Interviewer: The target is a DUF192 domain-containing protein from Gammaproteobacteria.

Target sequence: MIIYRNLTGLLLLLITSSAVLAMDQAQVTVGSATFRVEVAQTPHERAQGLMFRRELPPDQGMLFIQSPSRAVFWMKNTYIPLDLLYFDADGRLAQIVAEVPPCTVPDCPSYSSHTTTIRYVLELNAGAAAQHHIEIGDRLRLEP

Starting nanobody, numbered sequentially along the chain: EVQLVESGGGLVQAGGSLRLSCVASGISSLSPSMAWYRQPPGNERDWVATIYRDNTNYADSVKGRFTVSRDNAKNTLYLQMNSLEPEDTATYYCWDTPRQIWGQGTLVTVSS

The predicted pose of the binder on its target:
């Protein structure tokens, strides 16, 4: 009986983790501004967010999609400052929390929405909302 | 070190008006995102209004009666309250949203 030693084969299989799969990507338009976004829909994707990212290109962001509810977002393990844009179920911008600082300490504050009907949250680089003249009441349009 | 101090509260008759001020110190400029909250006696703190730069949003109970504005040169946020009702009686708080800082509050009492 020949015992087959597959030690080299087993090590190669550890590299094929599906953790390499990127989030879906889309384009969003807010008012007249367009951004390429990664879309966080699953609980795991939403929990990960922009954690550990050291940069975000100026025309990019992350779109979080949830059942209409109070948005509760934090900056834990987020290295870059962000603008948080909270959109209601009709896709109207209800609240902007601009220039939220990074947080790499154990206790990070949460930034909750004022209302309980938030369906979309868009995270952009800090200052992007001002630069693009984004205003409360602007509509989110998600491109297929 | 960063402090928010509200003023302008007091006793006013129903139908009257008040203007509240919130002066920020220890910073060179107001945060772009600020808010007003109020706490009625014996109740929880309720959201009143939000401002982002010059854009505003209001709770339904105050829309059309209250106006938020800001004077960045004076590091001051304002709340203009018109057509006051007894239900507007509360301690009013200024909130710096990105810094997570509350003011100390100013009491508004609206009498019939």

Designer: Every structure and outcome here is predicted, and none rests on a binding measurement.

Interviewer: The first variant is S29F/P98T. In the binder, Ser29 in CDR1 has no steady target contact, while the backbone of Pro98 in CDR3 hydrogen-bonds to the target's Tyr111. Is the target expected to be bound less tightly?

Designer: No, more tightly, so both changes carry forward. Phe29 makes no steady contact either, and Thr98 bonds to the backbone of target Ala98. Binder Trp47 and Tyr52 gain packing on target Thr115 and Ile136 respectively, while Pro32 loses target Glu99. Threonine offers hydrogen-bond donors that proline lacks, which may help, but neither change can be credited alone.

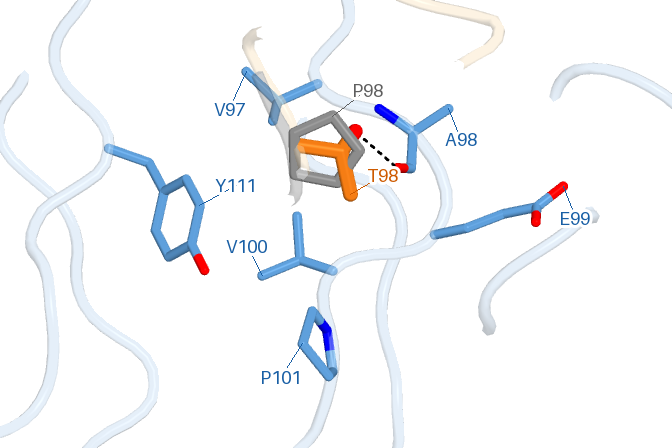
P98T near target Ala98 and Tyr111, with the old side chain gray, the new one orange and target residues blue. These views use one predicted model apiece and draw its polar contacts as dashes; the description keeps to bonds found in a majority of the models.

Interviewer: Binder Arg53, in CDR2, rests against target Ala130. Does R53E strengthen the predicted hold?

Designer: No, modelled binding gets much weaker. The nanobody sits differently, and Glu53 finds no steady partner. Shortening the side chain and reversing its charge may both matter.

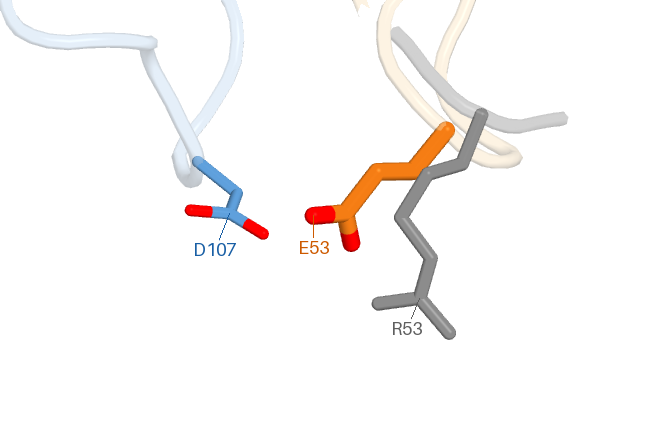
R53E near target Asp107, with the old binder superimposed on the new pose.

Interviewer: Y52L/R53K also alters that arginine. Its neighbour Tyr52 packs against target Ile96, Ala98 and Ile136 and hydrogen-bonds to the backbone of Ala130. How would you characterise the outcome?

Designer: Severely impaired predicted binding, with no reliable placement on the target. Leucine lacks the broad ring and hydroxyl that let tyrosine combine packing with a hydrogen bond. That is a plausible cause, though Lys53 may contribute.

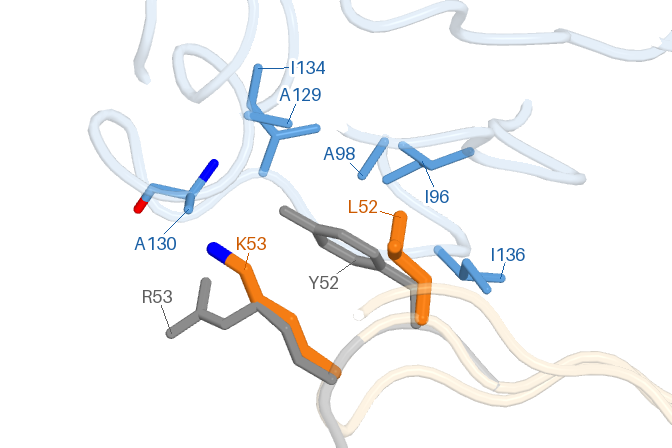
Y52L/R53K overlaid on the earlier pose, near target Ile96, Ala98, Ala130 and Ile136.

Interviewer: Binder Ser33, in CDR1, hydrogen-bonds to the backbone of target Ile96 and Ala98. Would you keep S33R or drop it?

Designer: Drop it; predicted binding suffers badly, and the binder's position becomes uncertain. Serine can bond to a backbone at very close range, where arginine probably has no room.

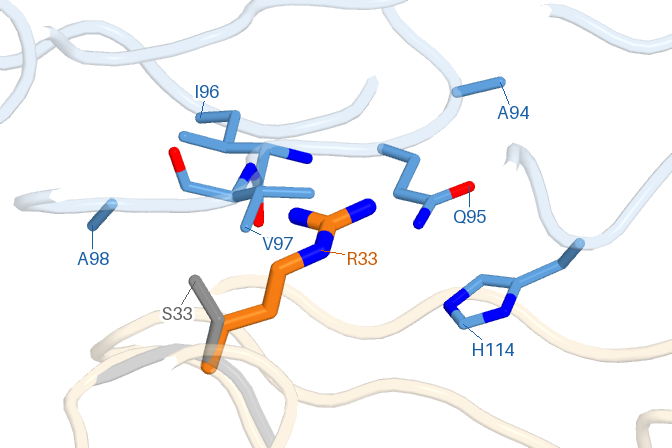
S33R overlaid on the earlier pose, near target Ile96, Val97 and Ala98.

Interviewer: In CDR2, Asn55 lies against target Glu135 and Ile136 and bonds to the latter's backbone. Which is predicted to bind more tightly, N55Y or the best design so far?

Designer: The best design so far, by a wide margin. The variant yields no trustworthy pose. A bulky ring probably cannot fit where a short polar side chain meets the backbone.

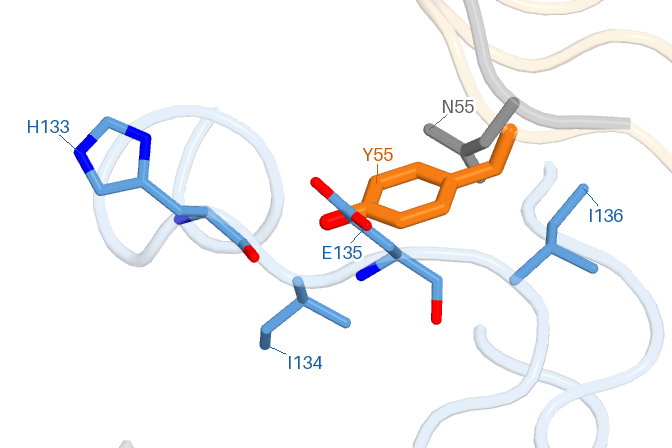
N55Y overlaid on the earlier pose, near target Glu135 and Ile136.

Interviewer: Thr97, in CDR3, packs against the target's Val97. Is the modelled grip looser after T97S?

Designer: Yes, far looser. The pose shifts, and Ser97 has no steady contact. Serine keeps the hydroxyl but lacks threonine's methyl group, so that small nonpolar contact with valine may help seat the loop.

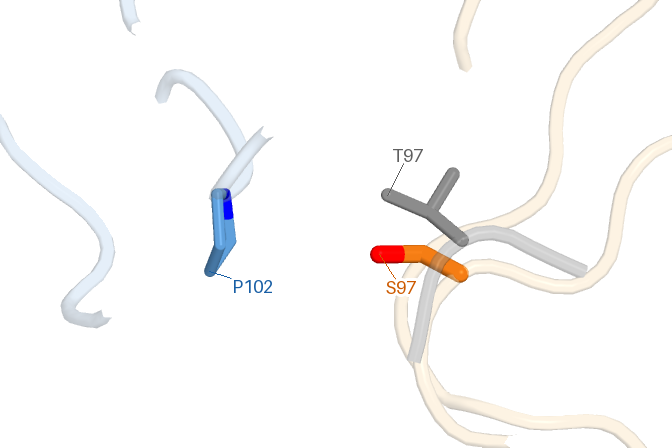
T97S near target Pro102, with the old binder superimposed on the new pose.

Interviewer: Binder Asp54, in CDR2, makes no lasting contact with the target. Does D54E strengthen binding?

Designer: No, predicted binding stays roughly where it was, and the change is not carried forward. Glu54 keeps the charge and also lacks a partner, so its extra length apparently matters little.

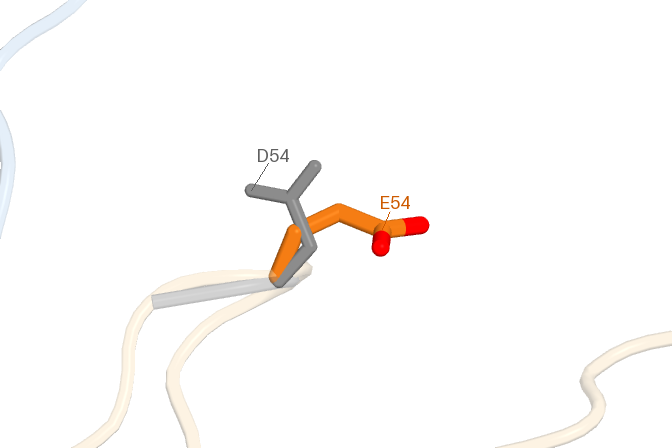
D54E, with no target residue close enough to be drawn.

Interviewer: Pro32, in CDR1, sits against target Ala98. What is the outcome of P32L?

Designer: Improved predicted binding, making this the best design so far. Leu32 touches the same alanine, so no new partner explains the gain. Leucine may cover it better, or removing proline may let the loop settle more comfortably.

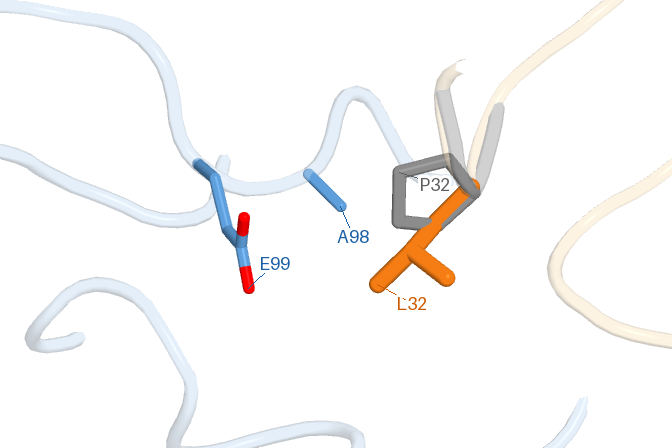
P32L near target Ala98 and Glu99.

Interviewer: Binder Ala35 only grazes target His114, and Arg53 now just brushes Ala130. Keep A35G/R53N or drop it?

Designer: Drop it; binding is predicted to suffer greatly. Neither new residue holds a steady contact. Losing such light touches hardly explains so large an effect. Glycine might loosen the binder's strand, or arginine might matter more than its contacts suggest, but the pair cannot be separated.

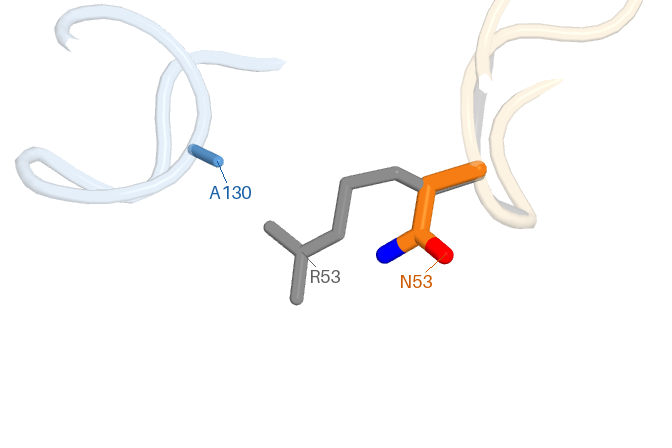
R53N near target Ala130.

Interviewer: S33E replaces the serine bonded to the backbone of target Ile96 and Ala98. Does the variant or the best design so far bind more tightly?

Designer: The best design so far, in the prediction. Glu33 packs on Ile96 and bonds to target His114, but both backbone bonds go, and binder Tyr52 loses Ala98. Binder Gln100 gains contacts with target Pro109 and Ser110, evidently too little to compensate. With arginine also faring poorly, size looks more important here than the sign of the charge.

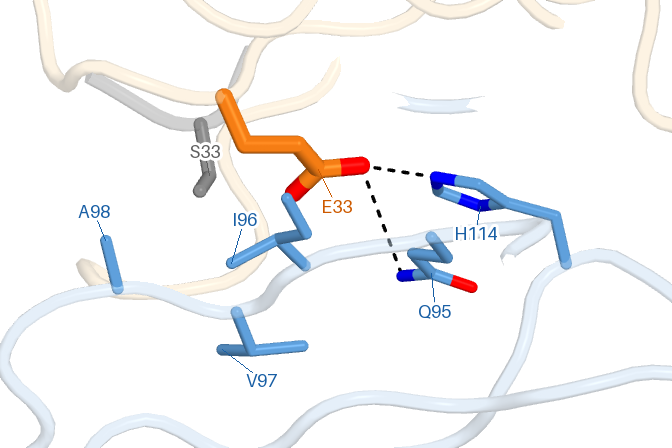
S33E near target Ile96, Ala98 and His114.

Interviewer: S33Y/N55Y changes that serine together with the asparagine bonded to target Ile136. Is the target bound less tightly?

Designer: Yes, much less tightly by prediction, with no dependable pose. Both sites probably become crowded, but N55Y does this much on its own, so we learn little about Tyr33.

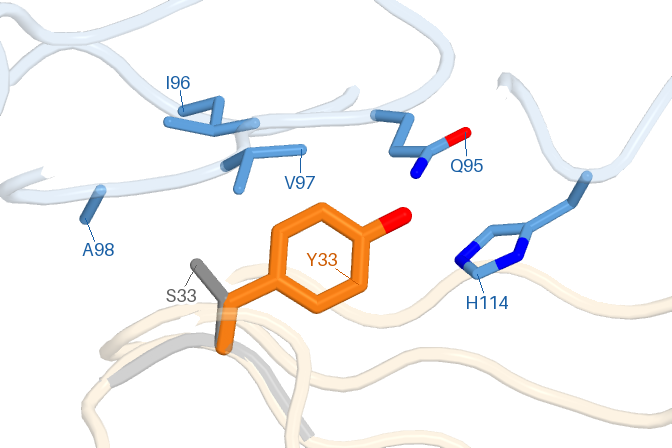
S33Y overlaid on the earlier pose, near target Ile96, Ala98 and His114.

Interviewer: Binder Leu32 packs against target Ala98. Does L32A strengthen the hold?

Designer: No, computed binding gets weaker. Ala32 scarcely reaches Ala98. This suggests that leucine's advantage involves its nonpolar bulk, beyond simply removing proline.

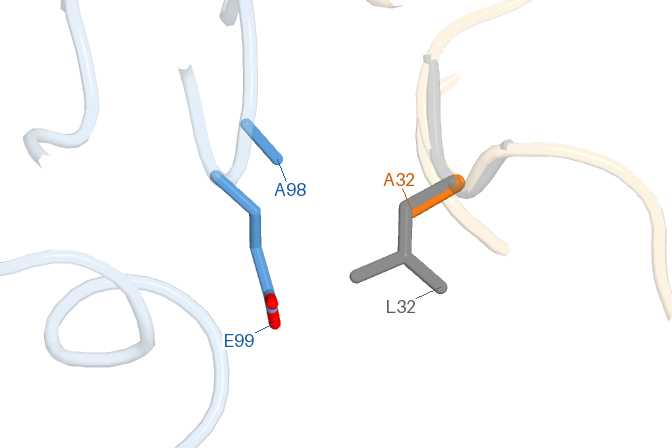
L32A near target Ala98 and Glu99.

Interviewer: R53W/N57G changes two CDR2 residues. Arg53 lightly touches target Ala130, while Asn57 bonds to the backbone of Ala94 and rests on Ile136. How does it fare?

Designer: Predicted binding is heavily impaired, and the binder cannot be placed with confidence. Glycine has no side chain to make asparagine's contacts, and tryptophan may fit poorly. Either or both could be responsible.

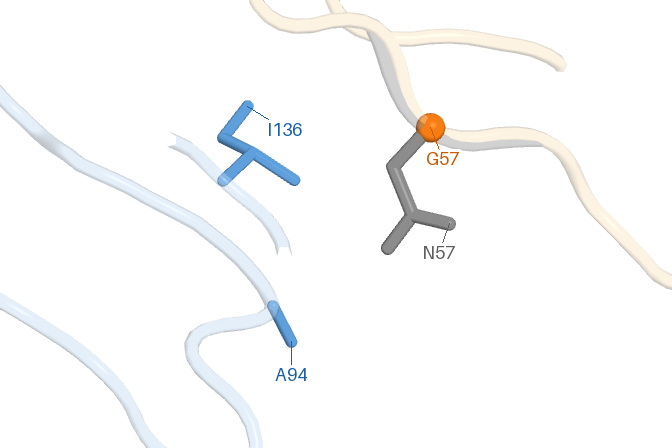
N57G overlaid on the earlier pose, near target Ala94 and Ile136.

Interviewer: Binder Asn55 still packs on target Glu135 and Ile136 and bonds to the Ile136 backbone. Keep N55S or drop it?

Designer: Keep it; predicted binding improves, and it becomes the best design so far. Ser55 preserves those contacts, and binder Tyr52 gains packing on target Ala129. A smaller polar residue may let the loop sit closer, which also fits the result with tyrosine at 55.

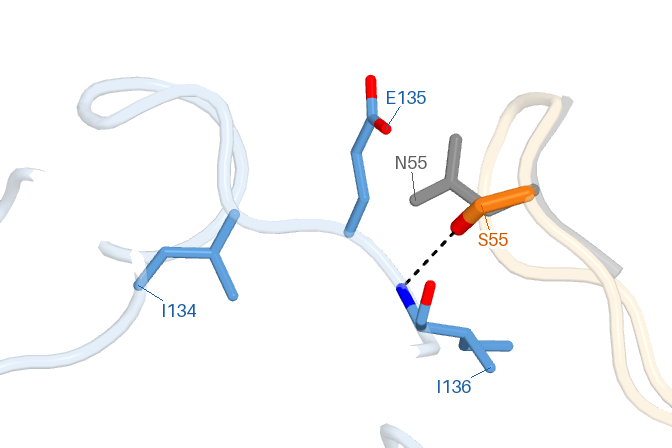
N55S near target Ile134, Glu135 and Ile136.

Interviewer: Binder Ala35 is only just in contact with target His114. Which binds more tightly, A35D or the best design so far?

Designer: The prediction favors the best design so far. Asp35 and binder Trp47 both form hydrogen bonds to His114, and Gln100 gains packing on target Pro109. However, binder Tyr37 and Thr50 lose their bonds to the histidine, and Tyr37 loses its packing too. Aspartate seems to displace a better arrangement, and partly burying its charge may add a cost.

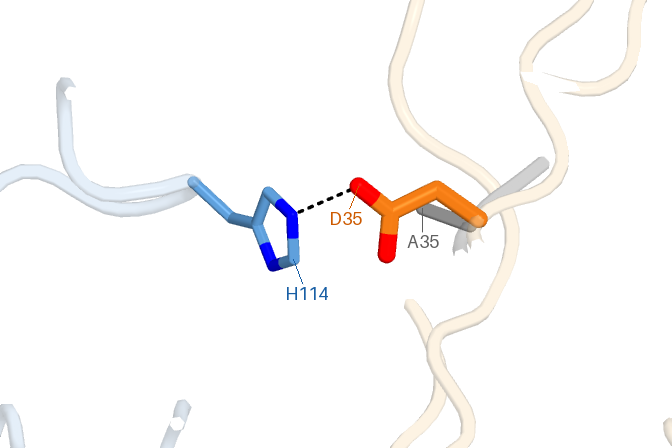
A35D near target His114.

Interviewer: Which design is best overall?

Designer: The one carrying S29F/P32L/N55S/P98T. It is predicted to bind far better than the start, with a confidently modelled interface.

Its sequence: EVQLVESGGGLVQAGGSLRLSCVASGISFLSLSMAWYRQPPGNERDWVATIYRDSTNYADSVKGRFTVSRDNAKNTLYLQMNSLEPEDTATYYCWDTTRQIWGQGTLVTVSS

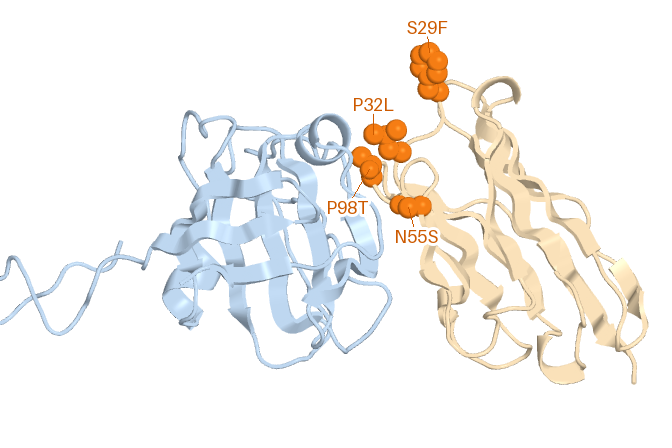
The whole final complex, with the target pale blue, the binder pale orange and side chains that differ from the start as orange spheres.

Interviewer: What does this target want from a binder?

Designer: The predictions favor short polar side chains that reach its backbone: Ser33 to target Ile96 and Ala98, Ser55 to Ile136, and Asn57 to Ala94. Thr98 adds a bond to Ala98, although its benefit is never separated from that of Phe29.

They also favor nonpolar packing, with Leu32 on target Ala98, Thr97 on Val97, and Tyr52 spanning Ile96, Ala98, Ala129 and Ile136. Arg53 is best retained, as it packs on and bonds to target Ala130 in the final model. Target His114 is held by binder Tyr37, Trp47 and Thr50, with alanine preferred to aspartate at 35.

They disfavor long or bulky residues at binder positions 33 and 55, trimming the side chains at 32 and 97, glutamate at 53, and new hydrogen bonds that come at the expense of established ones.